# Antibody substitutions against a Clostridium DUF4325 domain-containing protein

The target is a DUF4325 domain-containing protein from Clostridium.

Target sequence: MKEIIVRDILKSNVAISKDDGDIVFNQIKTEIENKNSILIDFKNIDLINTAFLNNAIGKIYFIPIEKRMDTTVRIVNFPLEVMELLEEVINTAKEKASITEDA

Starting antibody Fv, numbered sequentially along each chain: VH: EVQLQQSGPGLVKPSQTLSLTCAISGDSITRNFVKWNWIRQSPSRGLEWLGRTYYRLRWKNDYAVSVKSRITINPDTSKNQFSLQLNSVTPEDTAVYYCARADGGDSYELWGVALDVWGQGTMVTVSS VL: QAVVTQPASVSGSPGQSITISCTGTSSDVGGLENVSWYQQHPGKAPKLIIYETSKRPSGISYRFSGSKSGNTASLTISGLQAEDEANYYCSSIEDVPSFGGGTKVTVL

The two are predicted to dock like this:
Amino acid sequence: MKEIIVRDILKSNVAISKDDGDIVFNQIKTEIENKNSILIDFKNIDLINTAFLNNAIGKIYFIPIEKRMDTTVRIVNFPLEVMELLEEVINTAKEKASITEDA
Amino acid sequence: EVQLQQSGPGLVKPSQTLSLTCAISGDSITRNFVKWNWIRQSPSRGLEWLGRTYYRLRWKNDYAVSVKSRITINPDTSKNQFSLQLNSVTPEDTAVYYCARADGGDSYELWGVALDVWGQGTMVTVSS
Amino acid sequence: QAVVTQPASVSGSPGQSITISCTGTSSDVGGLENVSWYQQHPGKAPKLIIYETSKRPSGISYRFSGSKSGNTASLTISGLQAEDEANYYCSSIEDVPSFGGGTKVTVL
Repeated sequence: MKEIIVRDILKSNVAISKDDGDIVFNQIKTEIENKNSILIDFKNIDLINTAFLNNAIGKIYFIPIEKRMDTTVRIVNFPLEVMELLEEVINTAKEKASITEDA
Repeated sequence: EVQLQQSGPGLVKPSQTLSLTCAISGDSITRNFVKWNWIRQSPSRGLEWLGRTYYRLRWKNDYAVSVKSRITINPDTSKNQFSLQLNSVTPEDTAVYYCARADGGDSYELWGVALDVWGQGTMVTVSS
Repeated sequence: QAVVTQPASVSGSPGQSITISCTGTSSDVGGLENVSWYQQHPGKAPKLIIYETSKRPSGISYRFSGSKSGNTASLTISGLQAEDEANYYCSSIEDVPSFGGGTKVTVL
């Protein structure tokens, strides 16, 4: 299980930019492509928004299934007061990923 | 040991409300990353997920599209249990009803969580 | 909601291995993430025997194994025993469970 500590990657307790989302996503993608299961740790993150979450977490569902099968991806220490935001981002990403199949 | 104990009447008349309760022992209904589900099973439809309730600073519900207009799932924190109400039942609602736990542990699982503990089942017949 | 299909029945003799398939539709090829398997004896509730495609909960015999290839998941029961005679359901979990129609295993 590989641990990805968001605070350490961003060197900040604020996770609100699209670019910071992409930085975190690229590390997640690398570990998934190496067939590693991942623990994404949000400890010490004080501010989070949808711009960051869409790029960091939502984009995971657009990785082809054959690359991410047999891995697990878990989020820990996410601020409970904004958990609804995380779930909305995830649900939206899942819907978009199923619609954007090659046609 | 976690156990889910179901209760409720097994015979309901058409157009009335089906009402069942699932009592939880060995776990807490408000525990993070757990979702509490209702499923039913009939010979014609097999296993069918109906809906769930879970606590994220407030109670949240998700319902299957097929029953969304008729279903209500209510948690009761003081009794550590949750209920199913299905309004306006017809004979097509005749089934064995189950409650079940989806336990993510202490984390959010991005791929979803299996149903690891099931209640014993309640046969509900909808008939005149 | 994802649709998964299973054969209606599979049979084997004691001591043999059998395999049950679970196939997603073309629109749900990616929807076979995190496949779970449930065993149900007559008159009993389903019991989780495989989760996350290949993992066994504590207390489940190593004779049960799961795998996936493409849009088909498989449950293998090795060393078939009389108590394995039951219905087996696969479930594809994307957020909410979607169940297959079930497979009756008969021990000859």

All structures and outcomes here are computed predictions, with no affinities measured.

## Step 1: heavy E109->Y + L110->E + W111->F

All three substitutions fall in CDR-H3. Heavy E109 forms a salt bridge with target R74. Heavy L110 and W111 both rest against target I60, Y61 and V73, with L110 also reaching I75 and W111 reaching R68.

The variant is predicted to bind far more weakly than the parent sequence and is dropped. It has no reliable modelled placement. Putting a charge into a hydrophobic patch is a plausible cause, but the three effects cannot be separated.

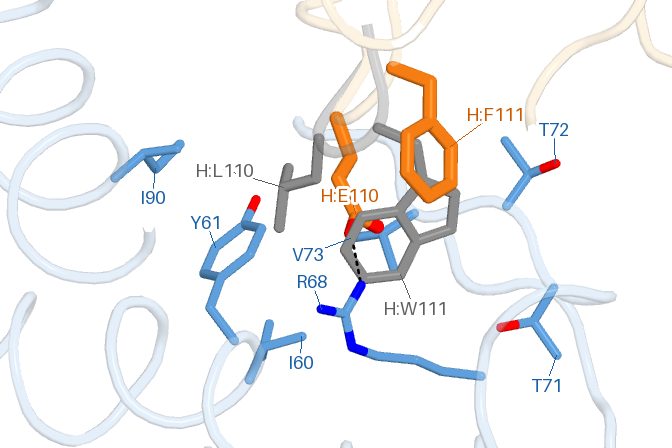
Heavy L110->E + W111->F near target I60, Y61, R68 and V73, with old side chains in gray, new ones in orange and target residues in blue. Dashes in these pictures mark polar contacts in a single prediction; some don't hold up in repeat predictions, and the text doesn't count them.

## Step 2: heavy D106->E

This substitution lengthens a CDR-H3 acid that only grazes target V76. Computed binding is essentially unchanged, and the parent sequence stays. The glutamate is just as peripheral, so its extra reach apparently adds nothing.

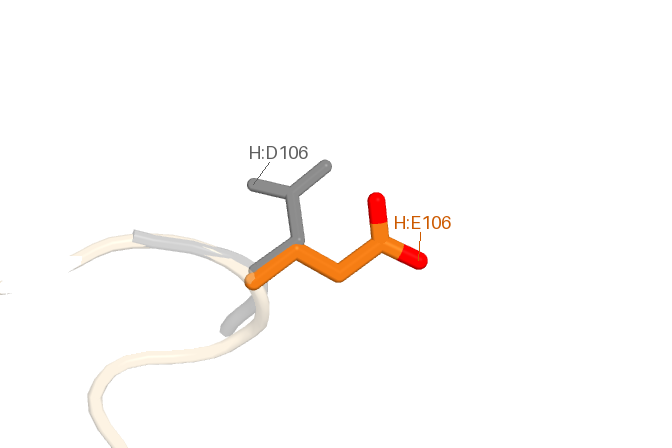
Heavy D106->E, with no target residue near enough to draw.

## Step 3: heavy L57->R + S107->Y + L110->R

Heavy L57, in CDR-H2, lies against target L80 and E81. In CDR-H3, heavy S107 touches target R74 and heavy L110 occupies the hydrophobic patch.

The combination underperforms severely in silico and is discarded. Its position on the target is uncertain. As in step 1, a charge replaces heavy L110, although either accompanying substitution could also contribute.

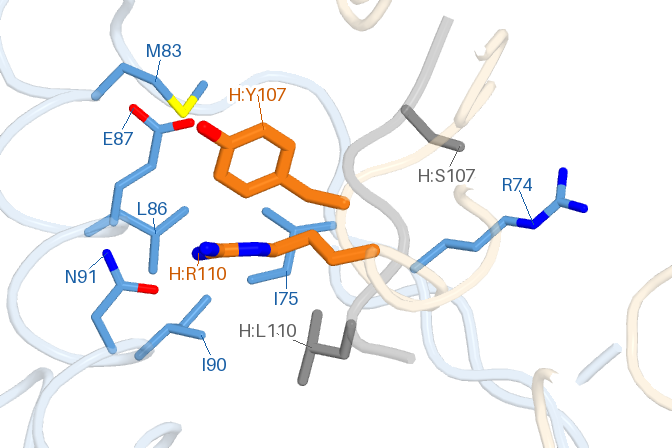
Heavy L110->R + S107->Y, with the variant overlaid on the earlier design's pose, near target R74, I75, E87 and I90.

## Step 4: light T53->N

Light T53, in CDR-L2, has no persistent contact with the target. With asparagine, predicted binding stays about level, so threonine is retained. The new side chain brushes target D70, probably too lightly to matter.

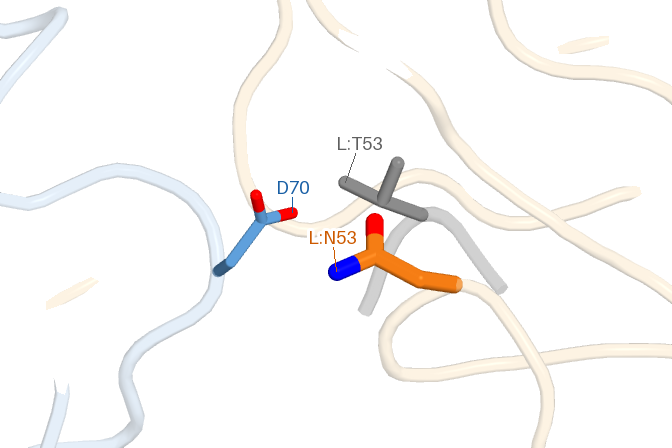
Light T53->N beside target D70.

## Step 5: heavy L110->V

Valine is a shorter hydrophobic replacement for heavy L110, which contacts target I60, Y61, V73 and I75 and pairs its backbone with that of V73. Computed binding goes down sharply, and leucine stays.

Valine keeps the hydrogen bonds and most of the packing but no longer reaches target I60. The patch seems to need leucine's length and shape as well as its nonpolar character.

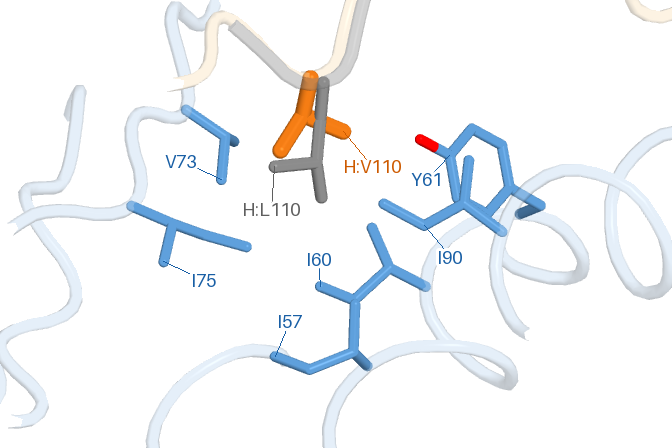
Heavy L110->V among target I57, I60, Y61, V73 and I75.

## Step 6: heavy W111->Q

The ring of heavy W111 covers target I60, Y61, R68 and V73 and donates a hydrogen bond to the T71 backbone. The glutamine variant is predicted to bind more weakly and is set aside.

Glutamine bonds to the backbone of target T71 and V73 and touches T72, but the ring's packing disappears, and heavy L110 loses target I60. Polar contacts apparently cannot replace that broad coverage.

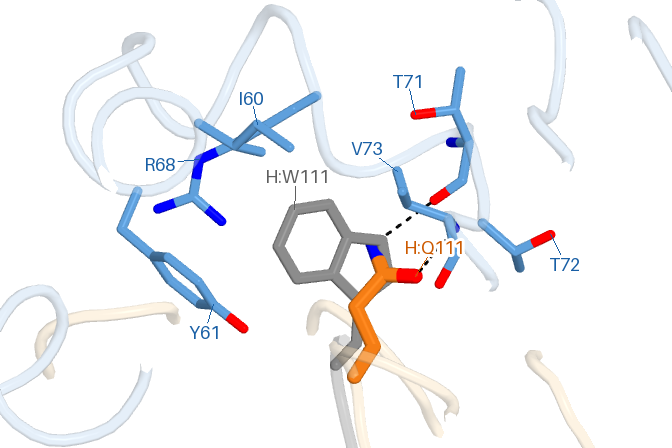
Heavy W111->Q near target I60, Y61, R68, T71 and V73.

## Step 7: heavy Y108->S

Heavy Y108, in CDR-H3, makes a main-chain hydrogen bond with target I75 while its ring lies on the helix bearing E87 and I90. Serine underperforms by a wide margin in silico and is not kept.

No dependable bound arrangement emerges. Serine could in principle make the same backbone bond, so the missing bulk is the likelier cause.

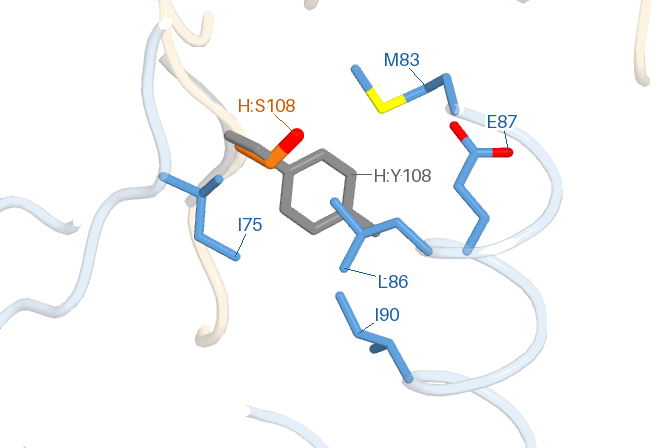
Heavy Y108->S near target I75, M83, L86, E87 and I90.

## Step 8: heavy S107->N

Heavy S107 sits against R74 on the target's strand. Asparagine performs about equally in silico, and the parent sequence stands. The contact persists, suggesting that either small polar side chain fits.

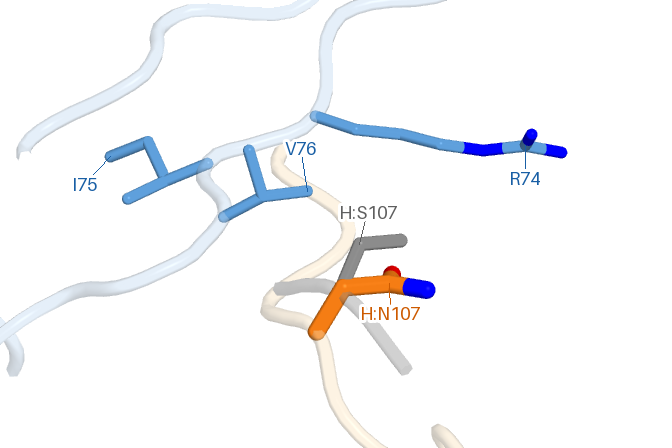
Heavy S107->N beside target R74, I75 and V76.

## Step 9: light E33->I

Light E33, in CDR-L1, touches target I65 and forms a salt bridge with R68. The isoleucine variant is predicted to bind more tightly and becomes the parent sequence.

Isoleucine gives up the salt bridge but contacts both target I65 and M69, while heavy Y108 gains a hydrogen bond to target E87. The local nonpolar packing may be worth more than the lost ion pair.

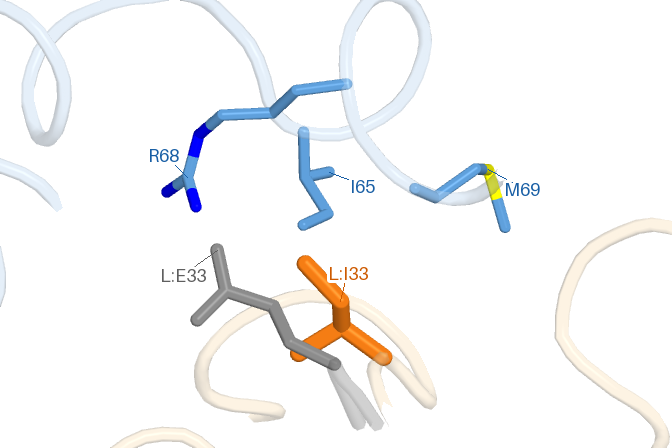
Light E33->I near target I65, R68 and M69.

## Step 10: light G30->L

Light G30, also in CDR-L1, skims target I65 and E101. Leucine leaves computed binding about where it was and is not adopted. It finds no lasting contact, so the added hydrophobic surface presumably goes unused.

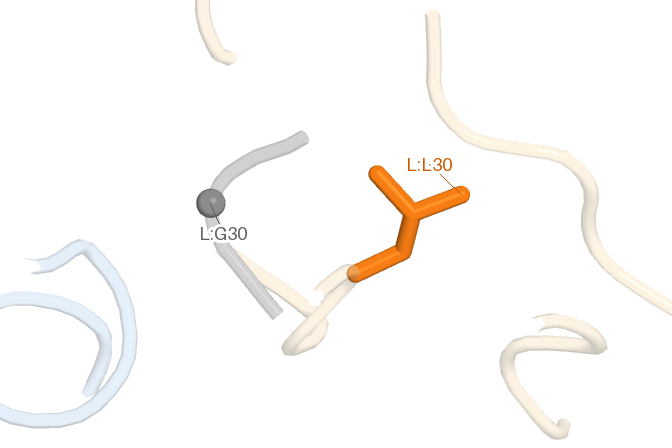
Light G30->L, with the old binder overlaid on the new pose and no target residue close enough to show.

## Step 11: heavy Y108->R + light E52->I + light D95->S

Heavy Y108 lies on target E87 and I90. Light E52 (CDR-L2) and D95 (CDR-L3) form salt bridges with target R74 and K94, respectively. With all three replaced, computed binding goes down, and the parent sequence is retained.

The arginine keeps the backbone bond and packing and pairs with target E87, but it also approaches the positive K94. Both light-chain salt bridges vanish. A poorer charge match is plausible, though no single substitution can be blamed.

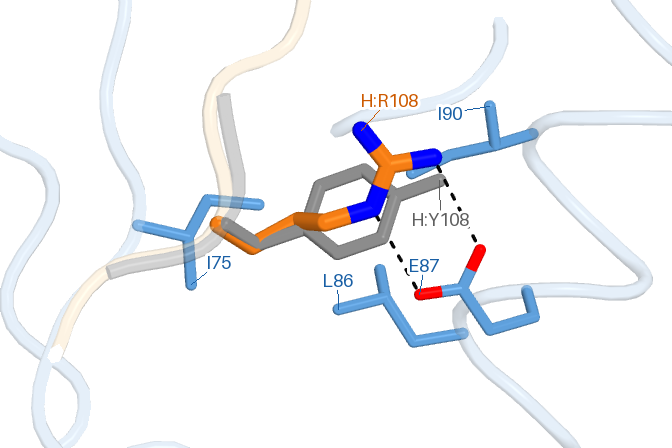
Heavy Y108->R near target I75, L86, E87 and I90.

## Step 12: heavy W111->D

This substitution puts a small acid in place of the ring that spans target I60, Y61, R68 and V73. The variant underperforms in silico and is dropped.

Aspartate forms a salt bridge with target R68 but loses the packing and the hydrogen bond to T71. As with glutamine, a new polar interaction seems insufficient to make up for the ring.

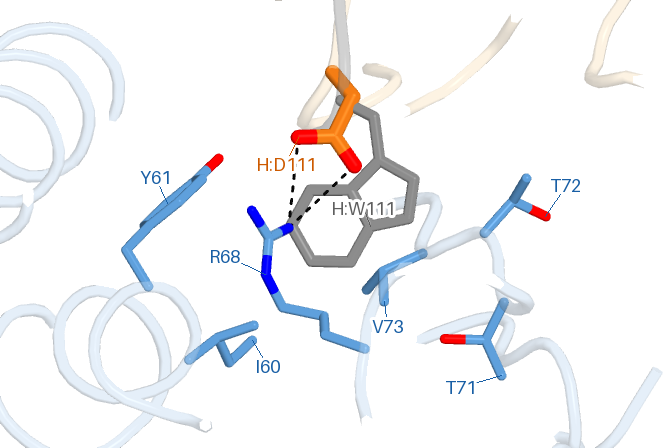
Heavy W111->D near target I60, Y61, R68 and V73.

## Step 13: heavy R56->I

Heavy R56, in CDR-H2, rests on target M83 and forms a salt bridge with E87. Isoleucine outperforms it in silico and is carried forward.

The contact with target M83 remains. Target E87 loses its bonds to heavy K35 and Y108 but gains a hydrogen bond from heavy Y54 and a salt bridge from heavy K60. A nonpolar side chain probably suits the methionine, provided neighbors can satisfy the acid.

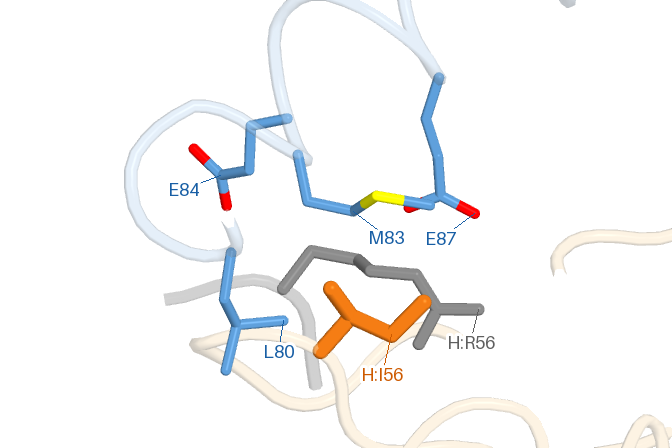
Heavy R56->I near target L80, M83, E84 and E87.

## Step 14: heavy Y54->R

Heavy Y54, in CDR-H2, now hydrogen-bonds to target E87. Arginine makes no appreciable difference to predicted binding, and the parent sequence stays. A salt bridge replaces the hydrogen bond, apparently an even exchange.

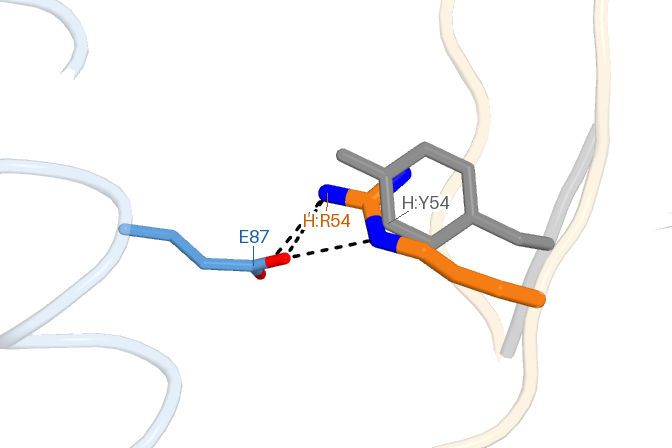
Heavy Y54->R beside target E87.

## Step 15: heavy Y54->R + heavy E109->D + light N34->L

Heavy Y54 bonds to target E87, heavy E109 pairs with target R74, and light N34, in CDR-L1, has no consistent partner. Computed binding goes up, and this variant becomes the parent sequence.

Heavy R54 forms a salt bridge with target E87, heavy D109 preserves the one with R74, and light L34 settles against target D70. Light I33 leaves target I65 and makes a main-chain hydrogen bond with D70, while heavy W111 adds a bond to target T71. A closer fit to this target loop may explain the gain. Heavy Y54->R was neutral alone, and the other two substitutions are not tested separately.

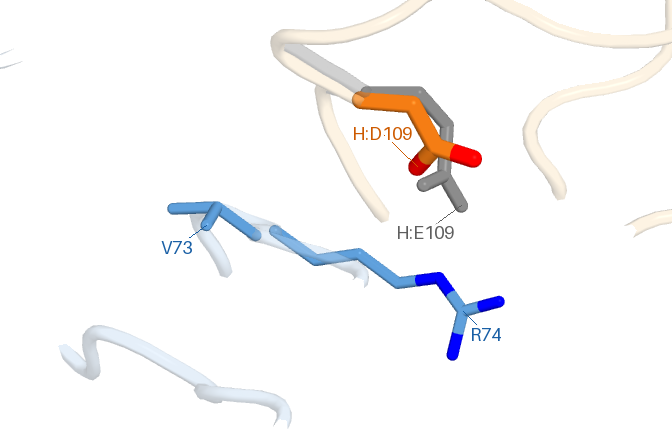
Heavy E109->D beside target V73 and R74.

## Step 16: heavy D109->I + heavy W111->S + light V29->I

Heavy D109 pairs with target R74, heavy W111 covers the patch around target I60 and Y61, and light V29 (CDR-L1) grazes target I65. The variant is predicted to bind much more weakly and is discarded.

Heavy I109 touches target R74 without a salt bridge, heavy S111 only brushes T72, and light I29 remains marginal. Heavy L110 again loses target I60. Removing the tryptophan probably contributes, given steps 6 and 12, but its share is unknown.

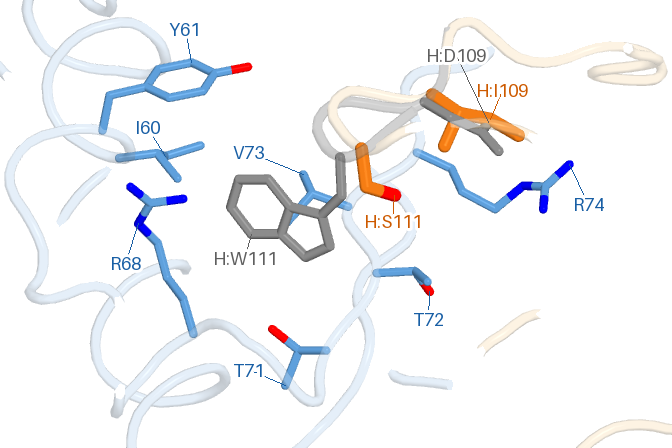
Heavy W111->S + D109->I near target I60, Y61, R68, T72 and R74.

## Step 17: light G31->A

Light G31, in CDR-L1, makes glancing contact with target I65. The alanine variant is predicted to bind about as tightly and is not kept. Its methyl group meets the isoleucine, but the added contact appears too small to register.

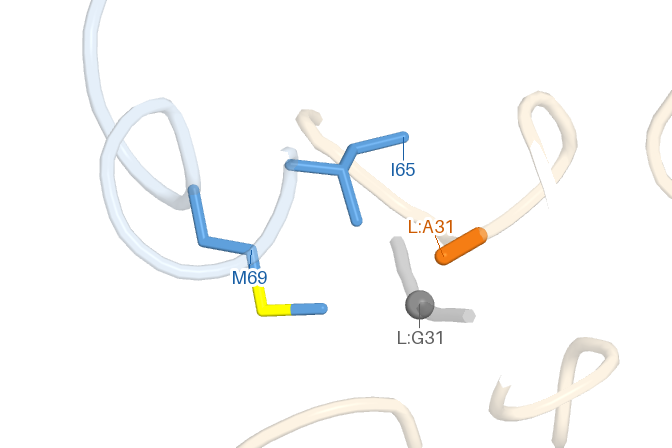
Light G31->A near target I65 and M69.

## Step 18: light E52->R

This substitution reverses the charge of light E52, which lies against target T72 and pairs with R74. Computed binding goes down, so glutamate stays.

The arginine still touches target T72 but places a positive charge beside R74. Repulsion replacing attraction is the likely reason, consistent with step 11, which also removes this acid.

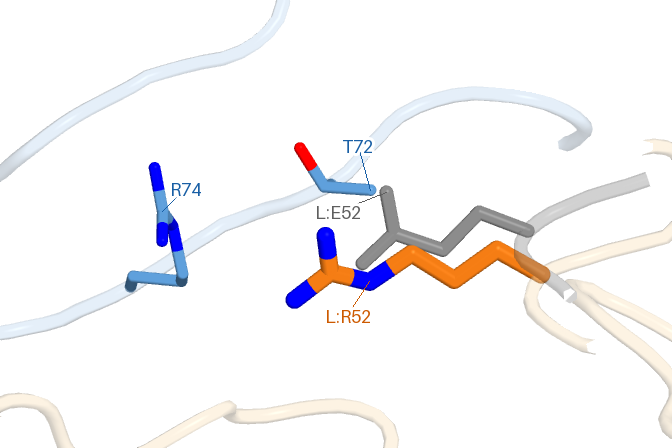
Light E52->R beside target T72 and R74.

## Final design

The best design is the variant from step 15, carrying heavy Y54->R + R56->I + E109->D and light E33->I + N34->L. It is predicted to bind far more tightly than the starting antibody, with a confidently modelled interface.

Final sequence: VH: EVQLQQSGPGLVKPSQTLSLTCAISGDSITRNFVKWNWIRQSPSRGLEWLGRTRYILRWKNDYAVSVKSRITINPDTSKNQFSLQLNSVTPEDTAVYYCARADGGDSYDLWGVALDVWGQGTMVTVSS VL: QAVVTQPASVSGSPGQSITISCTGTSSDVGGLILVSWYQQHPGKAPKLIIYETSKRPSGISYRFSGSKSGNTASLTISGLQAEDEANYYCSSIEDVPSFGGGTKVTVL

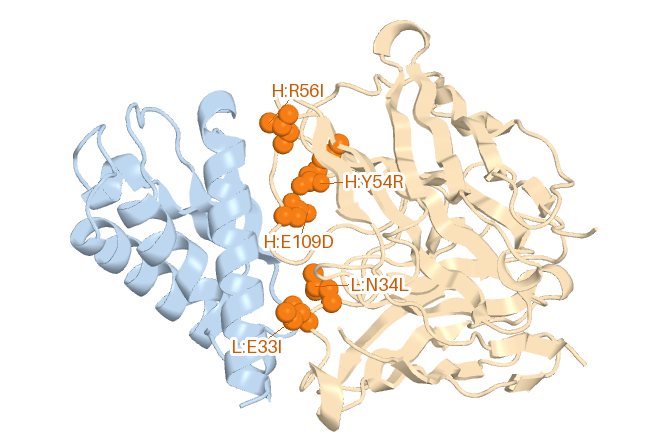
The whole final complex, with the target in pale blue, the antibody in pale orange and side chains that differ from the start as orange spheres.

## What the target wants from a binder

The predictions favor a CDR-H3 that pairs its backbone with the target strand at V73 and I75 and fills the adjoining surfaces with large side chains. That means leucine at heavy 110 and tryptophan at heavy 111 against target I60, Y61 and V73, and tyrosine at heavy 108 against target M83, E87 and I90.

Around this core, they favor acids at heavy 109 and light 52 facing target R74, and an acid at light 95 fits target K94. Basic CDR-H2 residues at heavy 54, 58 and 60 meet target E84 and E87, although tyrosine does about as well at heavy 54 when that position alone is varied. Nonpolar residues at heavy 33, 56 and 57 cover target L80 and M83. Isoleucine is favored at light 33, beside target R68 and D70, with leucine at light 34 as part of a successful combination.

The predictions argue against shrinking heavy 108, 110 or 111, putting polar or charged groups in place of the latter two, or adding positive charge at light 52. They also give no reason to preserve every salt bridge, since removing those of heavy R56 and light E33 raises computed binding. The substitutions tried alone at heavy 106 and 107 and light 30, 31 and 53 make little predicted difference.